# Varying an antibody Fv against a VOC domain-containing protein

The surface that this antibody covered on its target, a VOC domain-containing protein, combined helices, strands and loops. It offered hydrophobic side chains, acidic groups and a pair of neighboring arginines. All structures here were computer models, and every binding outcome was predicted from them rather than measured.

Target sequence: MSPDQPQHPHQPQHQPPHPHQPQHPSTPPGGAVRLDHTVVHATDRQVSAEFLAEVLGLAVGAPFGPFLPVDLGNGVTLDFHRQRDEPIQSQHYAFLVPEDAFDVVIGRLESLRVTYYANPDHTGPGRVNHLFGGRGAYFADPDGHNMEIITRTYARP

Starting design: VH: EVQLVQSGAEVKKPGESLKISCKGSGYDSTDSRIGWVRQMPGKGLEWMGIINMQFSLKRYSPSFQGQVTISADKSITTAYLQWSSLKASDTAMYYCARKDIMENNYFDHWGQGTLVTVSS VL: DIVMTQTPLSSPVTLGQPASISCRSSQSVDDGYGYNLLYWLQQRPGQPPRLLIYEATNRLSGVPDRFSGSGAGTDFTLKISRVEAEDVGVYYCMQDYQYPITFGGGTKVEIK

Numbering runs sequentially along each chain. Binder residues are marked VH or VL, and unmarked residues belong to the target. Each trial modified the working design, the best variant up to that point.

## Trial 1: VH N105E

VH N105 in CDR-H3 rested against R82 and was changed to glutamate. When binding was examined, the prediction was a large loss relative to the starting design. No reliable pose emerged. An acid might seem suited to an arginine, but nearby D44 may have repelled it.

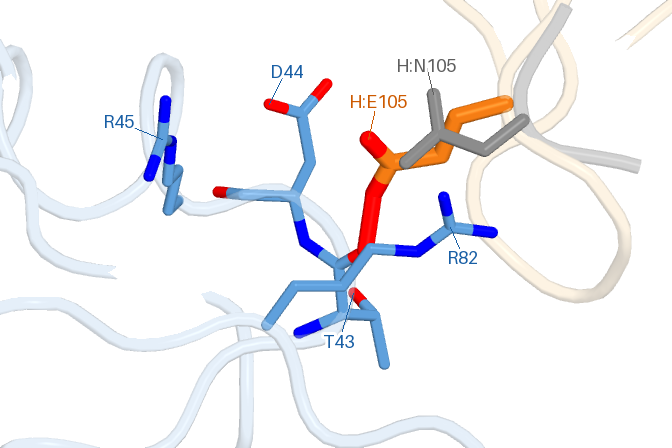
VH N105E near T43, D44, R45 and R82, with the old side chain gray, the new one orange and target residues blue. Each close-up shows one of several predicted models, with close polar atoms joined by dashes; some don't hold up in repeat predictions, and the text doesn't count them.

## Trial 2: VH L57A, VH R59I and VH N105S

In CDR-H2, VH L57 lay against F51, E54 and L112, and VH R59 formed a salt bridge with E50. They became alanine and isoleucine, while VH N105, beside R82, became serine. In the model, the combination seemed highly unfavorable to binding. The binder could not be placed with confidence. Lost hydrophobic contact and charge pairing were plausible causes, but no single mutation could be blamed.

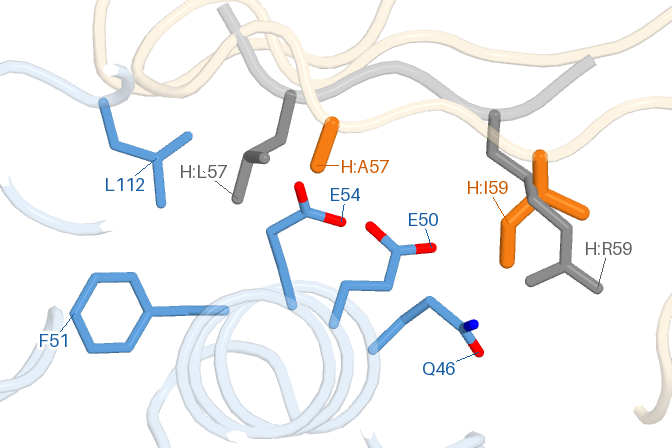
VH L57A and VH R59I with Q46, E50, F51, E54 and L112.

## Trial 3: VH I101L

VH I101 in CDR-H3, which contacted V47, became leucine. Against the working design, this was predicted to leave a poorer binder. Its pose was uncertain. Since the two side chains are isomers, the position of the branch probably mattered.

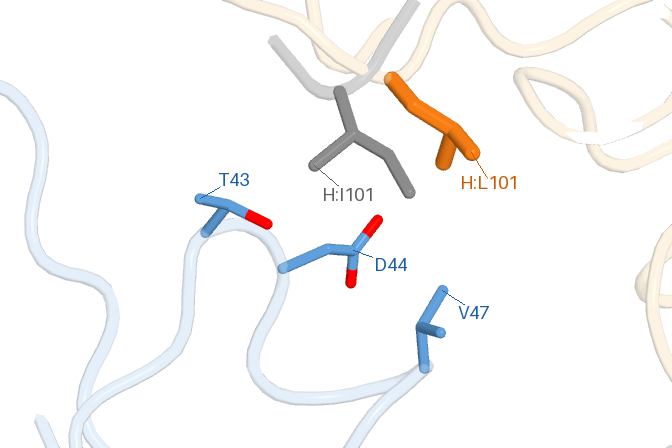
VH I101L with T43, D44 and V47.

## Trial 4: VL E55L

Leucine replaced VL E55 in CDR-L2, which formed salt bridges with R82 and R84. With this mutation, the complex was expected to be far less stable. The new contacts could not be established, but leucine presumably left both arginines without their charge partner.

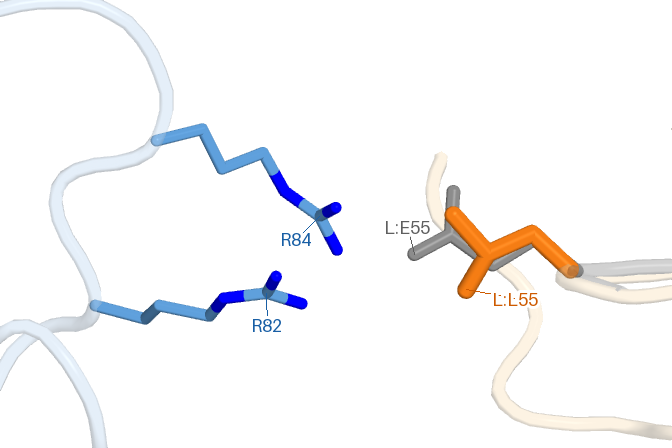
VL E55L, laid onto the working design's pose, with R82 and R84.

## Trial 5: VL G32A

VL G32 in CDR-L1 only grazed G65 and P66 and was changed to alanine. The computed result was a large loss of binding, with no dependable pose. Such light contacts did not explain it, though the loop may have needed glycine's small size or backbone freedom.

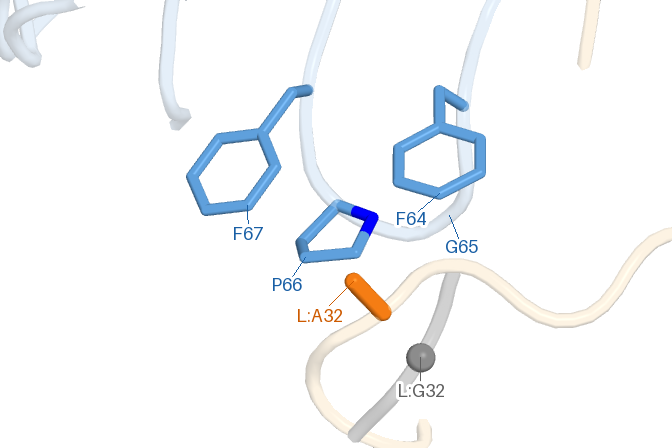
VL G32A, overlaid on the working design's pose, with F64, G65, P66 and F67.

## Trial 6: VH N105R

VH N105, next to R82, was replaced with arginine. This appeared strongly unfavorable to predicted binding, and the pose was unresolved. Both charges had now fared badly, suggesting that a site between D44 and R82 suited a compact, neutral amide.

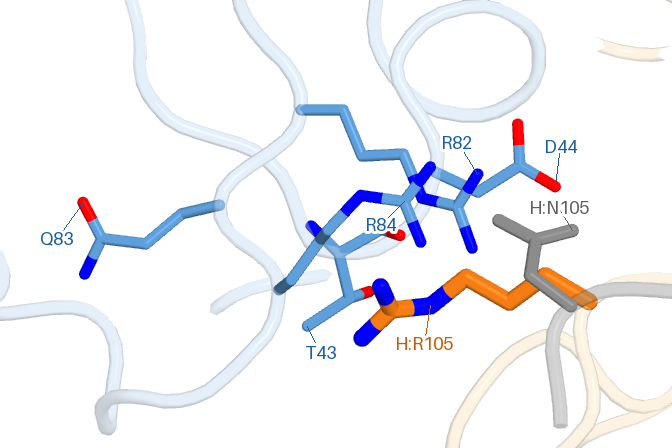
VH N105R with T43, D44, R82, Q83 and R84.

## Trial 7: VL Y35L

VL Y35 in CDR-L1, which leaned on R84, became leucine. The variant was predicted to be a much poorer binder and could not be positioned reliably. Arginine often stacks against aromatic rings, and leucine's lack of a flat face may have been the cost.

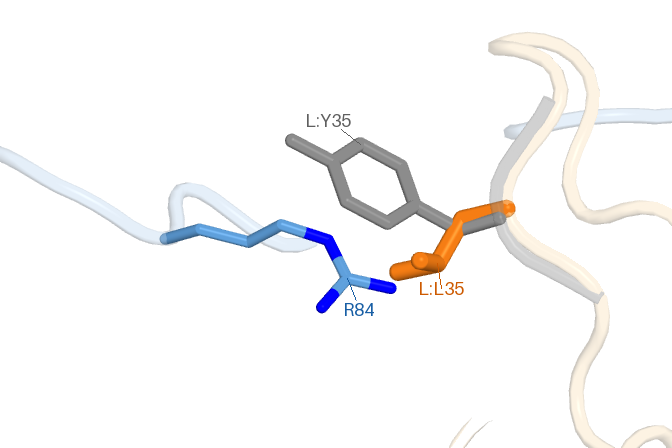
VL Y35L, superimposed on the working design's pose, with R84.

## Trial 8: VH K99Q

VH K99 in CDR-H3 had only marginal contact with D44. Once it became glutamine, the modeled complex was far less stable, and its geometry was doubtful. Electrostatic attraction reaches beyond direct contact, so the lysine's charge probably counted for more than its light touch implied.

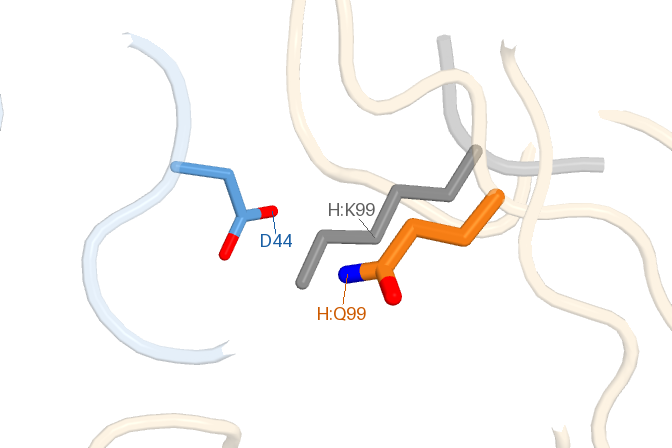
VH K99Q with D44.

## Trial 9: VL Y35H

Histidine took the place of VL Y35, the ring against R84. The prediction was a large loss of binding relative to the working design, again without a trustworthy pose. Together with the leucine result, this suggested that neither hydrophobicity nor a smaller ring could stand in for tyrosine.

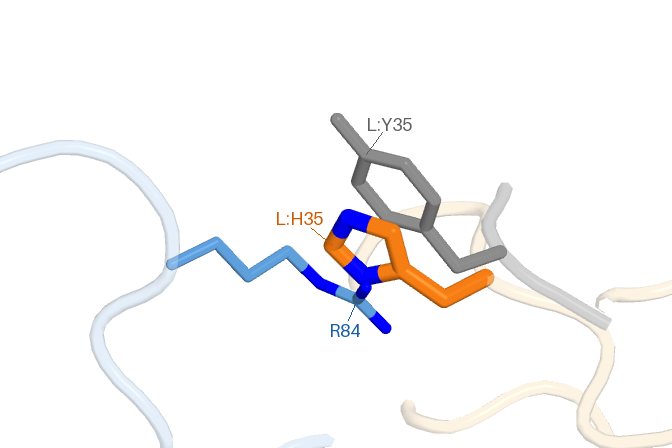
VL Y35H, laid onto the working design's pose, with R84.

## Trial 10: VH M102K

VH M102 in CDR-H3, which brushed T43, became lysine. The model indicated that this favored binding, and the mutation was carried forward. Lysine touched T43 just as lightly, so the contacts did not explain the gain. A charged side chain may simply have suited the interface rim better.

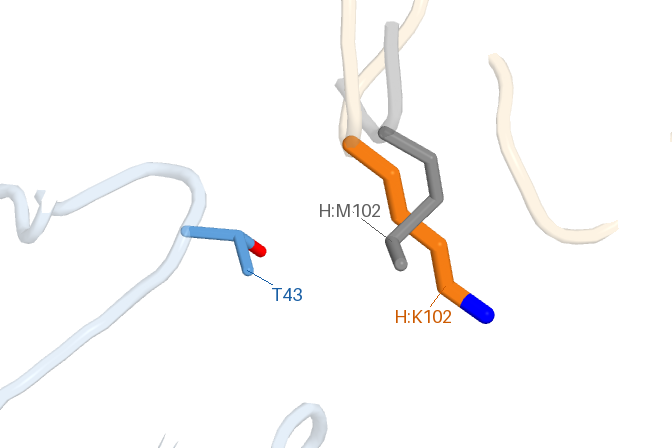
VH M102K with T43.

## Trial 11: VL Y33G

VL Y33 in CDR-L1 sat against P66 and H81 and hydrogen-bonded to the latter. Reducing it to glycine was predicted to make a better binder, which became the working design. Glycine held no consistent contact with the target, leaving the gain unexplained. Possibly the bulky ring had hindered the loop's fit.

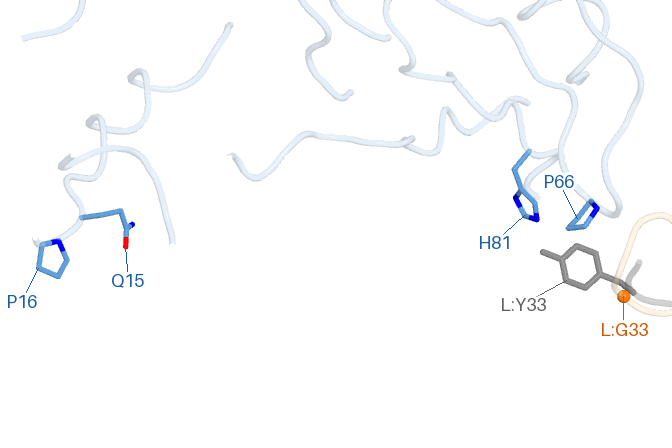
VL Y33G with Q15, P16, P66 and H81.

## Trial 12: VH R33N, VH F55Y and VL G33E

In the working design, VH R33 in CDR-H1 formed a salt bridge with D44 and touched V47. VH F55 in CDR-H2 covered F51, L112 and V114, while VL G33 had no steady partner. With asparagine, tyrosine and glutamate in these respective places, the complex was expected to be more stable, and all three were kept.

VH N33 scarcely reached V47, VH Y55 added P142 to the hydrophobic contacts, and VL E33 met P66 and H81, restoring the hydrogen bond to H81. Elsewhere, VH K99 gained a salt bridge with D44, VH I101 gained a backbone hydrogen bond to T43, and VH L57 regained contact with F51. Removing the arginine may have freed D44 for VH K99, but no mutation could be credited alone.

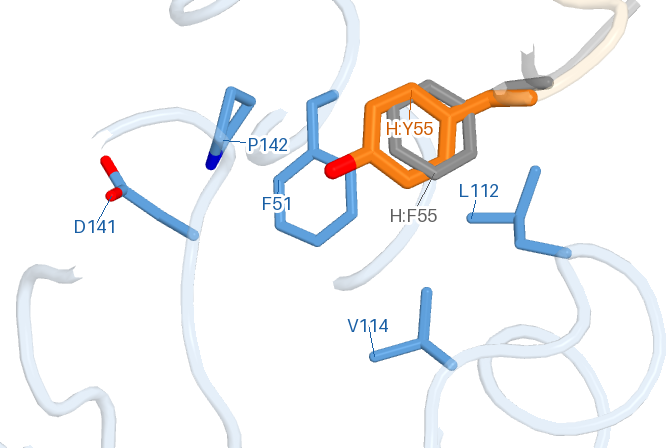
VH F55Y with F51, L112, V114, D141 and P142.

## Trial 13: VL Q98W

VL Q98 in CDR-L3, which rested on P63, became tryptophan. Computed binding was about level with the working design, so glutamine stayed. The ring spread across G61, A62, P63 and L68, but VL Y97 lost its backbone hydrogen bond to R45. The two effects may have canceled.

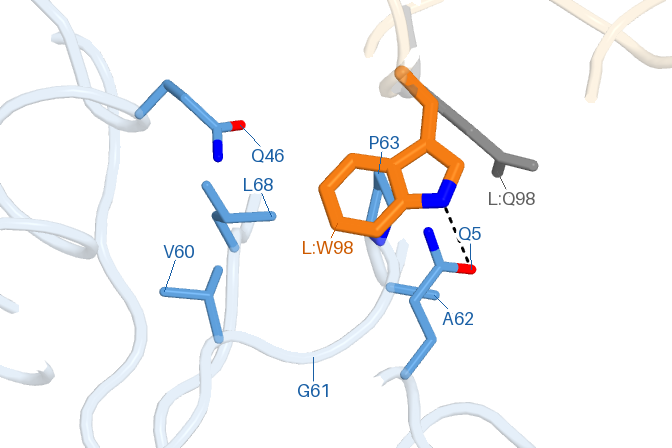
VL Q98W with target residues including G61, A62, P63 and L68.

## Trial 14: VL E55Q

VL E55, still bridging R82 and R84, was changed to glutamine. This seemed unfavorable to binding in the model and was not kept. Glutamine made only faint contact with either arginine. Because it is nearly the same size as glutamate, the missing charge was the likely cause.

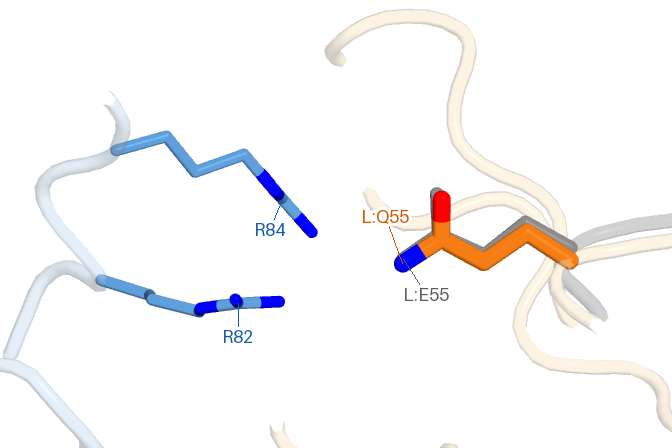
VL E55Q with R82 and R84.

## Trial 15: VL Y97W

VL Y97 in CDR-L3 lay against P63 and made a backbone hydrogen bond to R45. Tryptophan here was predicted to give a poorer binder, so tyrosine stayed. The new residue kept the hydrogen bond but pressed on R45 and P66 instead of P63. VL E33 lost its contact with P66, and VH E103 lost a backbone hydrogen bond to R82, suggesting that the larger ring disturbed the surrounding fit.

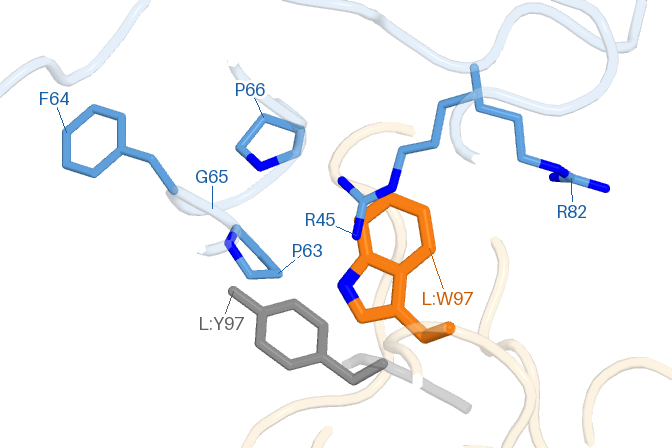
VL Y97W with R45, P63, F64, G65, P66 and R82.

## Trial 16: VL E55T

Threonine replaced VL E55, the salt-bridge partner of R82 and R84. The resulting complex was expected to be less stable, and the working design was unchanged. Threonine made no lasting target contact. Like leucine and glutamine, it lacked the negative charge that this site appeared to need.

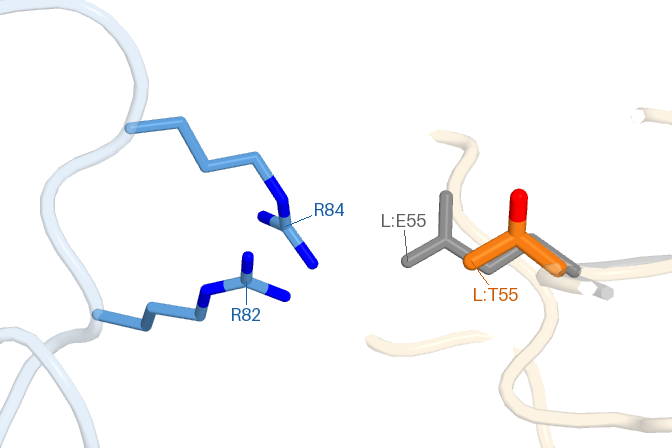
VL E55T with R82 and R84.

## The final design

The best design came from trial 12 and was predicted to bind far better than the start. It carried VH R33N, VH F55Y, VH M102K and VL Y33E.

Final sequence: VH: EVQLVQSGAEVKKPGESLKISCKGSGYDSTDSNIGWVRQMPGKGLEWMGIINMQYSLKRYSPSFQGQVTISADKSITTAYLQWSSLKASDTAMYYCARKDIKENNYFDHWGQGTLVTVSS VL: DIVMTQTPLSSPVTLGQPASISCRSSQSVDDGEGYNLLYWLQQRPGQPPRLLIYEATNRLSGVPDRFSGSGAGTDFTLKISRVEAEDVGVYYCMQDYQYPITFGGGTKVEIK

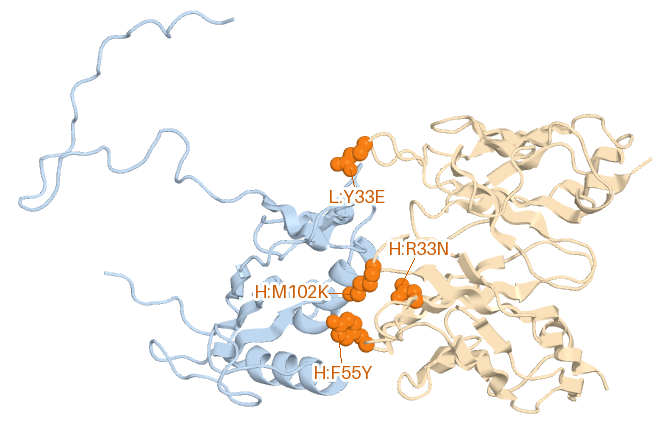
The whole final complex, with the target pale blue, the binder pale orange and side chains that differ from the start as orange spheres.

## What this target wanted from a binder

The predictions favored matched charges: glutamate at VL 55 for R82 and R84, and lysine at VH 99 for D44. VH R59 also paired with E50, although it was never varied alone. At VH 105, between D44 and R82, neutral asparagine was preferred.

For the hydrophobic surface, the best model placed VH Y55 and VH L57 over F51 and L112, and VH I101 against V47. Tyrosine was favored at VL 35 against R84 and at VL 97 against P63. At lightly contacting positions, the predictions preferred glycine at VL 32 and lysine at VH 102, while VL 33 did not need an aromatic ring.

The predictions argued against neutralizing VL 55 or VH 99, charging VH 105, shrinking VL 35, moving the branch at VH 101, and enlarging VL 32 or VL 97. Extra contact alone, as with tryptophan at VL 98, brought no predicted gain.